# Redesigning an antibody Fv against a four-helix bundle protein

The starting design was an antibody Fv with no well-defined placement on its target, a four-helix bundle protein from Oscillatoriophycideae.

Target sequence: MPSNIAEGYGRQYKNEYIQFLHVALGSLRELDTQLIIAKQARLANETLLNPVINEVEEMQKIMVSTLNKIKS

Starting design: VH: QITLKESGPTLVKPTQTLTLTCSFSGFSPSKNFYLDGWIRQPPGKALEWLALITSGGFKFHTTSLKTRLTISKDTSKNQVVLTMTNMDPVDTATYYCARSEYDREDLSLLTGIWGQGTTVTVSS VL: ELVLTQPPSVSAAPGQKVTISCSGSSSIDALAIVSWYQQLPGTAPKLLIYDGTKRASGIPDRFSGSKSGTSATLGITGLQTGDEADYYCGTRGLDPFLQVFGGGTELTVL

In silico complex, binder last:
Amino acid sequence: MPSNIAEGYGRQYKNEYIQFLHVALGSLRELDTQLIIAKQARLANETLLNPVINEVEEMQKIMVSTLNKIKS
Amino acid sequence: QITLKESGPTLVKPTQTLTLTCSFSGFSPSKNFYLDGWIRQPPGKALEWLALITSGGFKFHTTSLKTRLTISKDTSKNQVVLTMTNMDPVDTATYYCARSEYDREDLSLLTGIWGQGTTVTVSS
Amino acid sequence: ELVLTQPPSVSAAPGQKVTISCSGSSSIDALAIVSWYQQLPGTAPKLLIYDGTKRASGIPDRFSGSKSGTSATLGITGLQTGDEADYYCGTRGLDPFLQVFGGGTELTVL
């Protein structure tokens, strides 16, 4: 099942990354979730997925900083 | 300093596909996150955002035109390309490309770099 | 759907001050990240103000931005004939990868 495949970093990713994802809105949050699931399901080739995940993480940082400006 | 220039046909017939190219010149490999996008302006009317592509290749399109728009990026040519299908006379406009850069110190996304625009007329 | 509303036109004499308003179709917090653009006749838009109040590089301090409640405002003091242009507000809303523009305001310097 997906939880066994993701056990390498599933718990650490799950706690921190899922909390961060719940701050994000719209289609970006959904896309990031799909990328995380794909990485966890295909542990053999992180080198191909990591640049995409890094870009999504940058986009989420921009979303968070934008939300913070809106909330203040 | 980077400059942007739009190119493509100035006259297109209804139902045809429009392809516009934004060419970037000036050498500044940016380490910052940026967006390259397209905005159009019909004669005497307001600016309308169409689509954008991020530095990493993620794409966003205005909802009303999503099925007609494709945006892509050719990093080897320093170009961003917009394709718009099924052109109609109401799509007659000046088309601008623009770059938004993220300033990490200011935590701001600024659309400060615009091309000069290219006017596209859709007429039989 | 976010709609930004601007007055269609404003006018004032050289040396005077004008303000141009930009209001959202709903009470939205995205006015905190409003940008203002100047479009001189026959030219591309030029960024004046970002994040509601900050001037872009090279923009003189007679251009200012402010926000209050449901509205953002561009202020221009010491009007010059060269300020005759269309002015647009824009924002990204809650999704920083979308963009919405106001209808534009034609400034006439009489």
């Amino acid at each position: 099942m997906p939880s066994n495949i993701a056990e390498g970093y599933g718990r650490q990713y799950k706690n921190e990354y899922i909390q961060f994802l719940h701050v994000a809105l719209g289609s970006l949050r959904e896309l990031d979730t799909q990328l995380i699931i794909a990485k966890q399901a295909r542990l053999a080739n992180e080198t191909l997925l990591n640049p995409v995940i890094n870009e999504v993480e940058e986009m989420q940082k921009i979303m968070v900083s934008t939300l913070n400006k809106i909330k203040s | 300093q980077i400059t942007l220039k739009e190119s493509g046909p100035t006259l297109v017939k209804p139902t045809q596909t429009l392809t516009l190219t934004c060419s970037f010149s000036g050498f500044s490999p940016s380490k910052n996150f940026y967006l390259d996008g397209w905005i159009r302006q019909p004669p005497g009317k307001a600016l309308e955002w169409l689509a954008l592509i991020t530095s990493g290749g993620f794409k966003f399109h205005t909802t009303s035109l999503k099925t007609r728009l494709t945006i892509s990026k050719d990093t080897s040519k320093n170009q961003v390309v917009l394709t718009m299908t099924n052109m109609d006379p109401v799509d007659t406009a000046t088309y601008y490309c623009a770059r938004s850069e993220y300033d990490r110190e200011d935590l701001s996304l600024l659309t400060g770099i615009w091309g000069q625009g290219t006017t596209v007329t859709v007429s039989s | 759907e976010l709609v930004l509303t601007q007055p269609p036109s404003v006018s004032a004499a050289p040396g005077q001050k004008v303000t141009i308003s930009c209001s959202g179709s709903s009470s939205i917090d995205a006015l905190a990240i409003v940008s203002w653009y100047q479009q001189l006749p026959g030219t591309a838009p030029k960024l004046l103000i970002y994040d509601g109040t900050k001037r872009a590089s090279g923009i003189p301090d007679r251009f200012s931005g402010s926000k209050s409640g449901t509205s953002a405002t561009l202020g221009i003091t010491g009007l010059q004939t060269g300020d005759e242009a269309d002015y647009y507000c824009g924002t990204r809303g809650l999704d920083p990868f979308l963009q919405v523009f106001g209808g534009g305001t034609e400034l006439t310097v009489l």

HC and LC denote the binder's heavy and light chains, each numbered sequentially. All structures were modeled, and all effects on binding are computed estimates, untested by experiment. Each round was compared with the reference, the best design up to that point.

## Round 1: HC F58Y

HC F58Y, which added a hydroxyl to a CDR-H2 ring, was predicted to diminish binding. Neither version sat reliably on the target, so no contact could explain the loss.

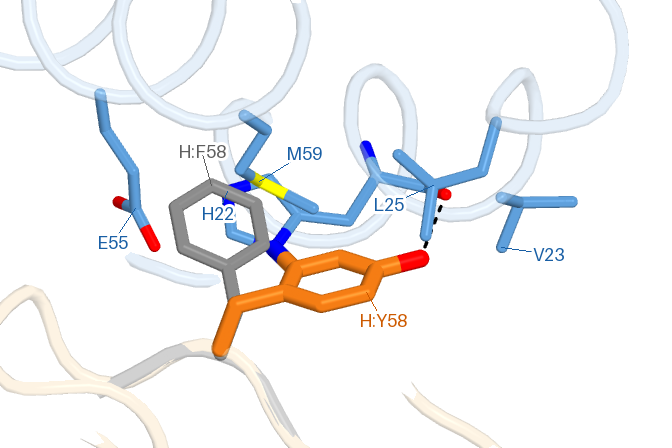
HC F58Y, with the old side chain gray, the new one orange, and target residues including H22, E55 and M59 blue. Each close-up shows one of several predicted models, with close polar atoms joined by dashes; a bond that most other predictions lack is treated as absent in the text.

## Round 2: HC G56L + HC F58P + LC L94D

HC G56L + HC F58P + LC L94D came out behind in the prediction. The replacements restricted the CDR-H2 backbone and added a charge to CDR-L3, but the placement stayed uncertain.

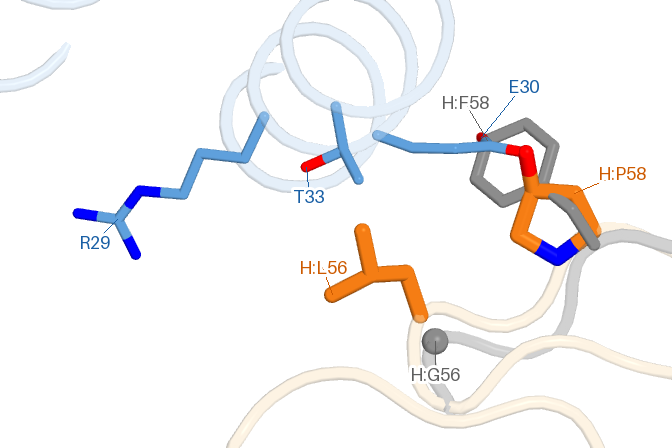
HC G56L and HC F58P, overlaid beside target R29, E30 and T33.

## Round 3: HC G56K + LC I33W + LC G93S

With HC G56K + LC I33W + LC G93S, the design was expected to be a weaker binder. Residues grew in CDR-H2, CDR-L1 and CDR-L3, yet no interpretable interface emerged.

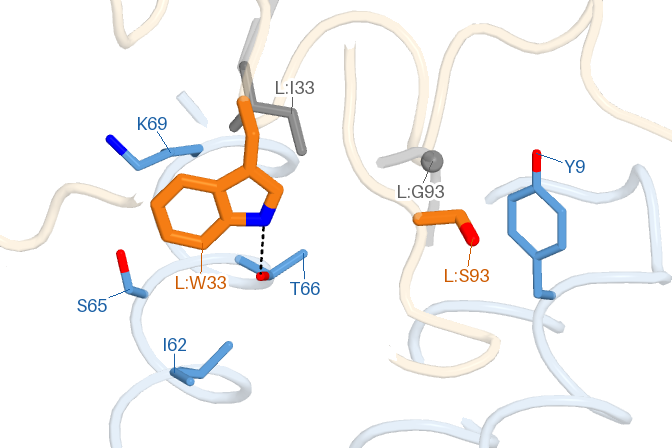
LC I33W and LC G93S, overlaid beside target Y9, I62, S65, T66 and K69.

## Round 4: HC F33T + HC F60L + HC S108E

HC F33T + HC F60L + HC S108E was predicted to bind worse. CDR-H1 and CDR-H2 each lost an aromatic ring and CDR-H3 gained an acid, while the binder's position remained unresolved.

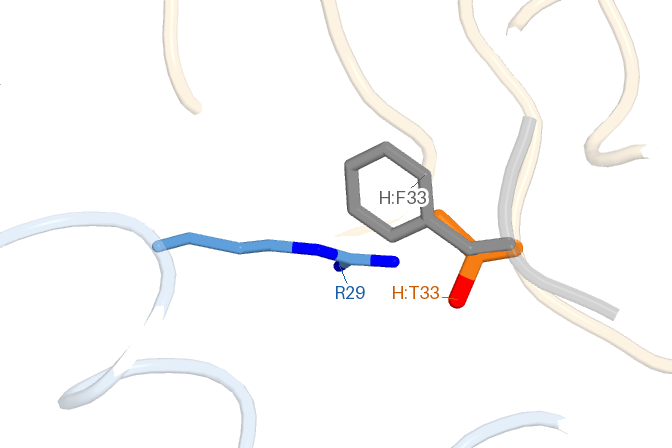
HC F33T, overlaid beside target R29.

## Round 5: HC L107G + LC L94G

HC L107G + LC L94G was predicted to boost binding and became the reference. The binder now took a defined position against the target's helices. In CDR-H3, the HC G107 backbone hydrogen-bonded to target S65 and K69, while LC G94 in CDR-L3 only grazed target Y17, F20 and L21.

Glycine has no side chain and allows unusual backbone angles, so removing the leucines may have let the loops approach more closely. Neither replacement was tested alone.

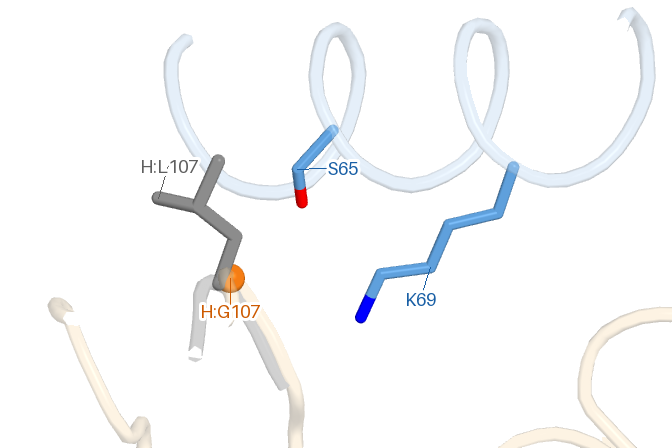
HC L107G, overlaid beside target S65 and K69.

## Round 6: HC F58W

The prediction marked HC F58W as damaging. The phenylalanine had rested against target L31, V52, E55, V56 and M59, a mostly hydrophobic patch. Tryptophan kept only L31 and M59, suggesting that its larger ring fitted this surface poorly.

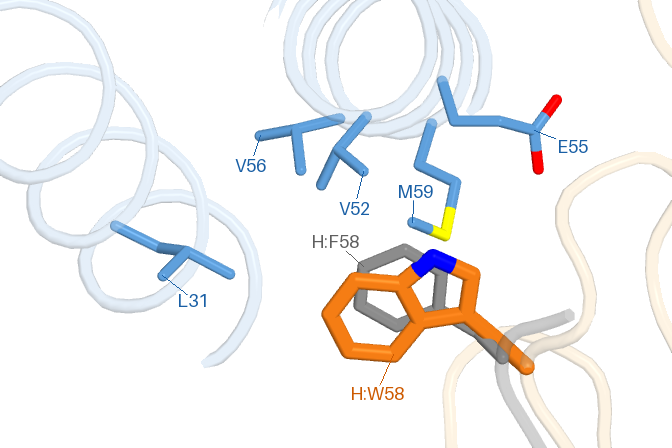
HC F58W with target L31, V52, E55, V56 and M59.

## Round 7: HC G56T

HC G56T came out far behind in the prediction. The glycine backbone had hydrogen-bonded to target E55, whereas the variant lost its defined placement altogether. A branched side chain may have been hard to accommodate in the loop as it then stood.

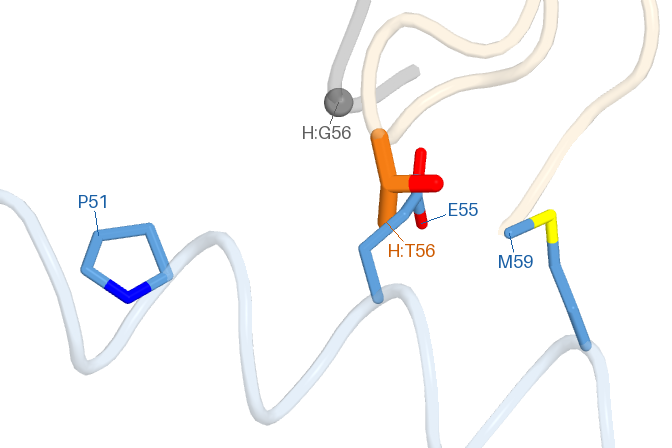
HC G56T, laid onto the earlier complex with target P51, E55 and M59.

## Round 8: LC D29N + LC A30V

LC D29N + LC A30V, in CDR-L1, was predicted to diminish binding. LC D29 had touched target Y17, I18 and I70, but the neutral asparagine reached only I70. Valine preserved the alanine's contact with target Y17, while nearby LC A32 lost target I70. The loop apparently sat less snugly, though either replacement could have been responsible.

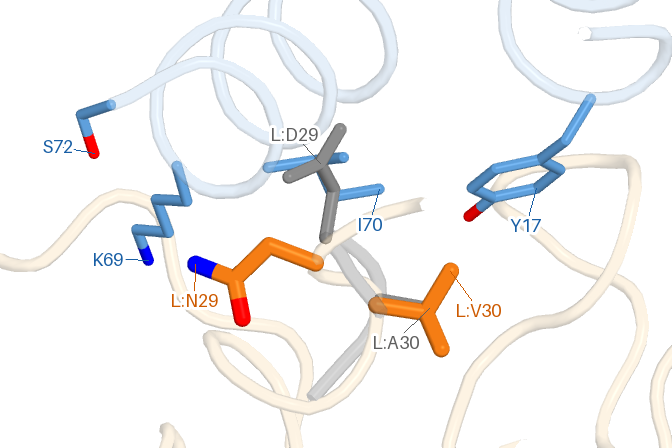
LC D29N and LC A30V, overlaid beside target Y17, K69, I70 and S72.

## Round 9: HC T54S + HC S55L + HC G56T

HC T54S + HC S55L + HC G56T came out ahead in the prediction and was carried forward. HC S54 kept a hydrogen bond to target E55, and HC L55, lacking serine's hydroxyl, bonded to it through the backbone. HC T56 engaged the same glutamate through both backbone and side chain, and nestled against it and target P51 and V52. The binder shifted, and LC D29 lost contact with target I18.

The threonine that had fared so badly alone was thus compatible with new neighbors. They may have given it room, although the gain belonged to the combination.

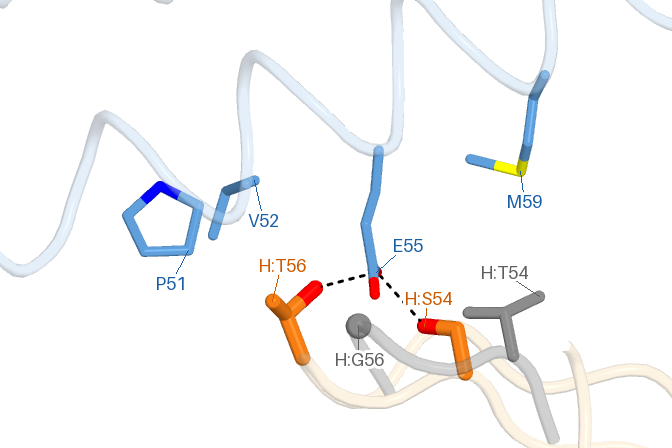
HC T54S and HC G56T with target P51, V52, E55 and M59.

## Round 10: HC T56Y + HC F58M + LC D95R

HC T56Y + HC F58M + LC D95R was expected to be a much weaker binder, and it no longer had a dependable placement. It gave up the threonine bonded to target E55 and the ring on the hydrophobic patch, and it reversed a charge that had only brushed target F20. Any of these could have contributed.

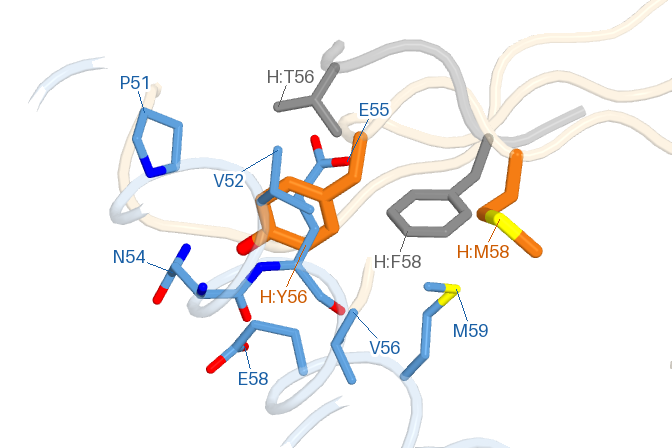
HC T56Y and HC F58M, laid onto the earlier complex with target residues including P51, V52, E55 and M59.

## Round 11: LC D51E

The LC D51E variant was predicted to bind worse. At this CDR-L2 position, both acids lay against target K69 and formed a salt bridge with it, so the contacts did not explain the difference. The longer glutamate may have been costlier to hold in place.

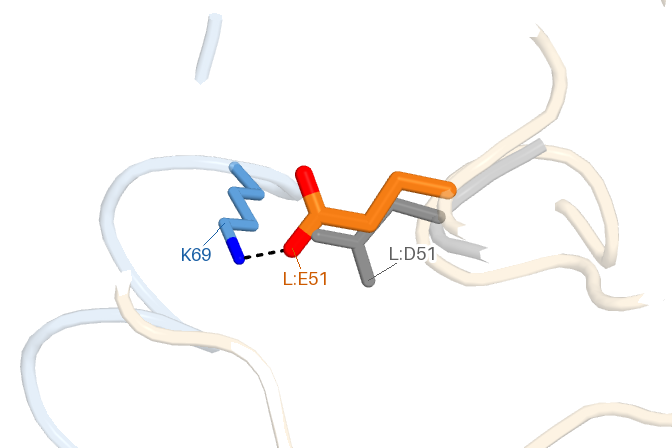
LC D51E with target K69.

## Round 12: LC R92P

LC R92P was predicted to be tolerated, with essentially no change, and the reference was kept. In CDR-L3, the arginine had hydrogen-bonded to target T66 and, through a backbone interaction, to Y17. Proline simply leaned on Y17.

In CDR-H3, HC D106 took over from HC G107 in bonding to target S65. HC R104 lost its salt bridge to target E58 but also escaped the like charge of target K61, so gains and losses may have cancelled.

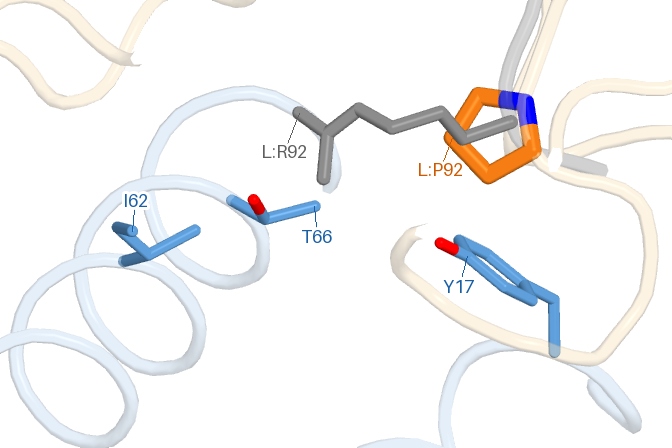
LC R92P with target Y17, I62 and T66.

## Round 13: LC Q99D

LC Q99D was predicted to be advantageous and joined the reference. Neither glutamine nor aspartate at this CDR-L3 position touched the target consistently, leaving the gain unexplained by contacts. An indirect effect on loop shape or charge was possible.

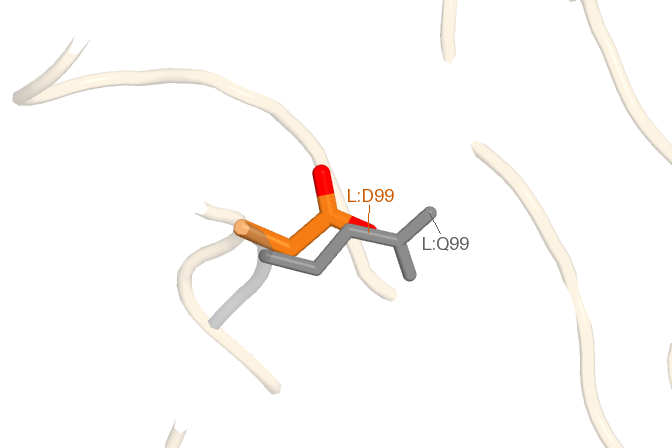
LC Q99D, with no target residue near enough to show.

## Round 14: HC L55Y

Binding was predicted to diminish with HC L55Y. The backbone hydrogen bond to target E55 survived, but HC F58 no longer rested against that glutamate. The bulky ring may have disturbed how the rest of CDR-H2 sat.

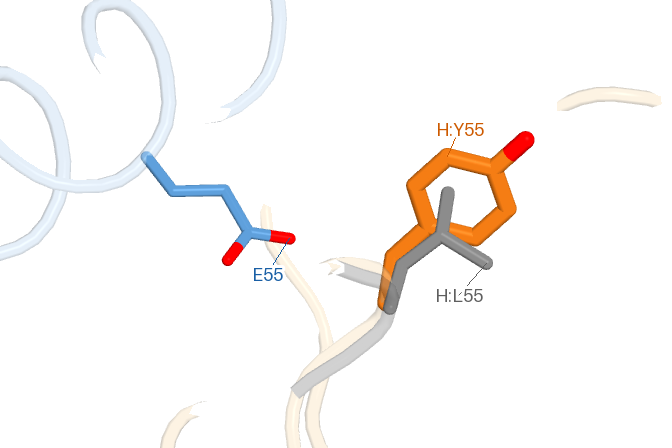
HC L55Y with target E55.

## Round 15: HC F58Y

HC F58Y, now tried within a defined interface, came out behind in the prediction. Tyrosine retained target V52, E55, V56 and M59 but lost L31. Like tryptophan, it is larger and more polar than phenylalanine, which probably suited this patch less well.

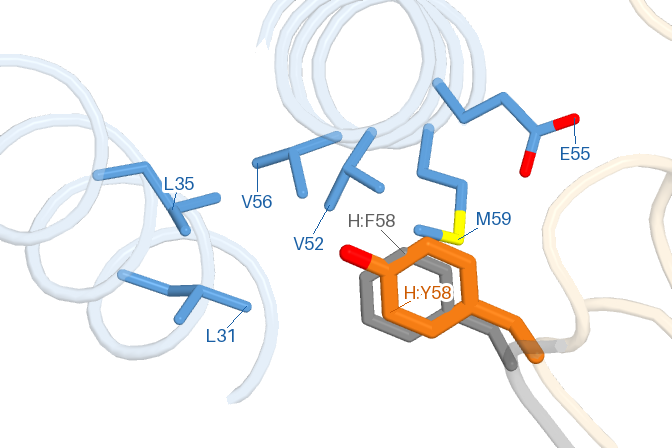
HC F58Y with target L31, L35, V52, E55, V56 and M59.

## The resulting design

The best design came from round 13 and carried HC T54S + HC S55L + HC G56T + HC L107G + LC L94G + LC Q99D. It was predicted to bind far better than the start, with moderate confidence in the modeled interface.

Final design: VH: QITLKESGPTLVKPTQTLTLTCSFSGFSPSKNFYLDGWIRQPPGKALEWLALISLTGFKFHTTSLKTRLTISKDTSKNQVVLTMTNMDPVDTATYYCARSEYDREDGSLLTGIWGQGTTVTVSS VL: ELVLTQPPSVSAAPGQKVTISCSGSSSIDALAIVSWYQQLPGTAPKLLIYDGTKRASGIPDRFSGSKSGTSATLGITGLQTGDEADYYCGTRGGDPFLDVFGGGTELTVL

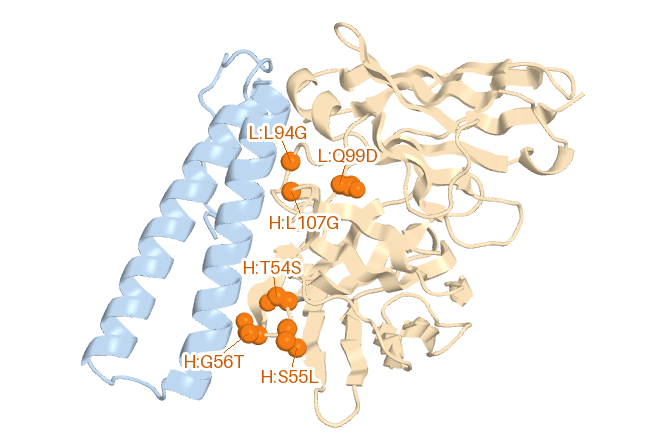
The final complex, with the target pale blue, the binder pale orange and the replaced side chains as orange spheres.

## What this target wants from a binder

The predictions favored hydrogen-bond donors around target E55, supplied by the small hydroxyl residues HC S54 and T56 and the backbone at HC L55 and T56, introduced as a set. The neighboring hydrophobic patch preferred phenylalanine at HC 58. HC F33, HC Y102, LC P96 and LC F97 extended the nonpolar packing across target M59, I62, M63 and F20, though none was probed alone.

Target K69 was the other polar focus, met by a short acid at LC 51 and hydrogen bonds from HC 106 to 108. Glycines at HC 107 and LC 94 were favored as a pair, and aspartate at LC 99 helped without steady contact.

The predictions argued against larger rings at HC 58, tyrosine at HC 55, a longer acid at LC 51, LC D29N + LC A30V, and threonine at HC 56 without its accompanying replacements.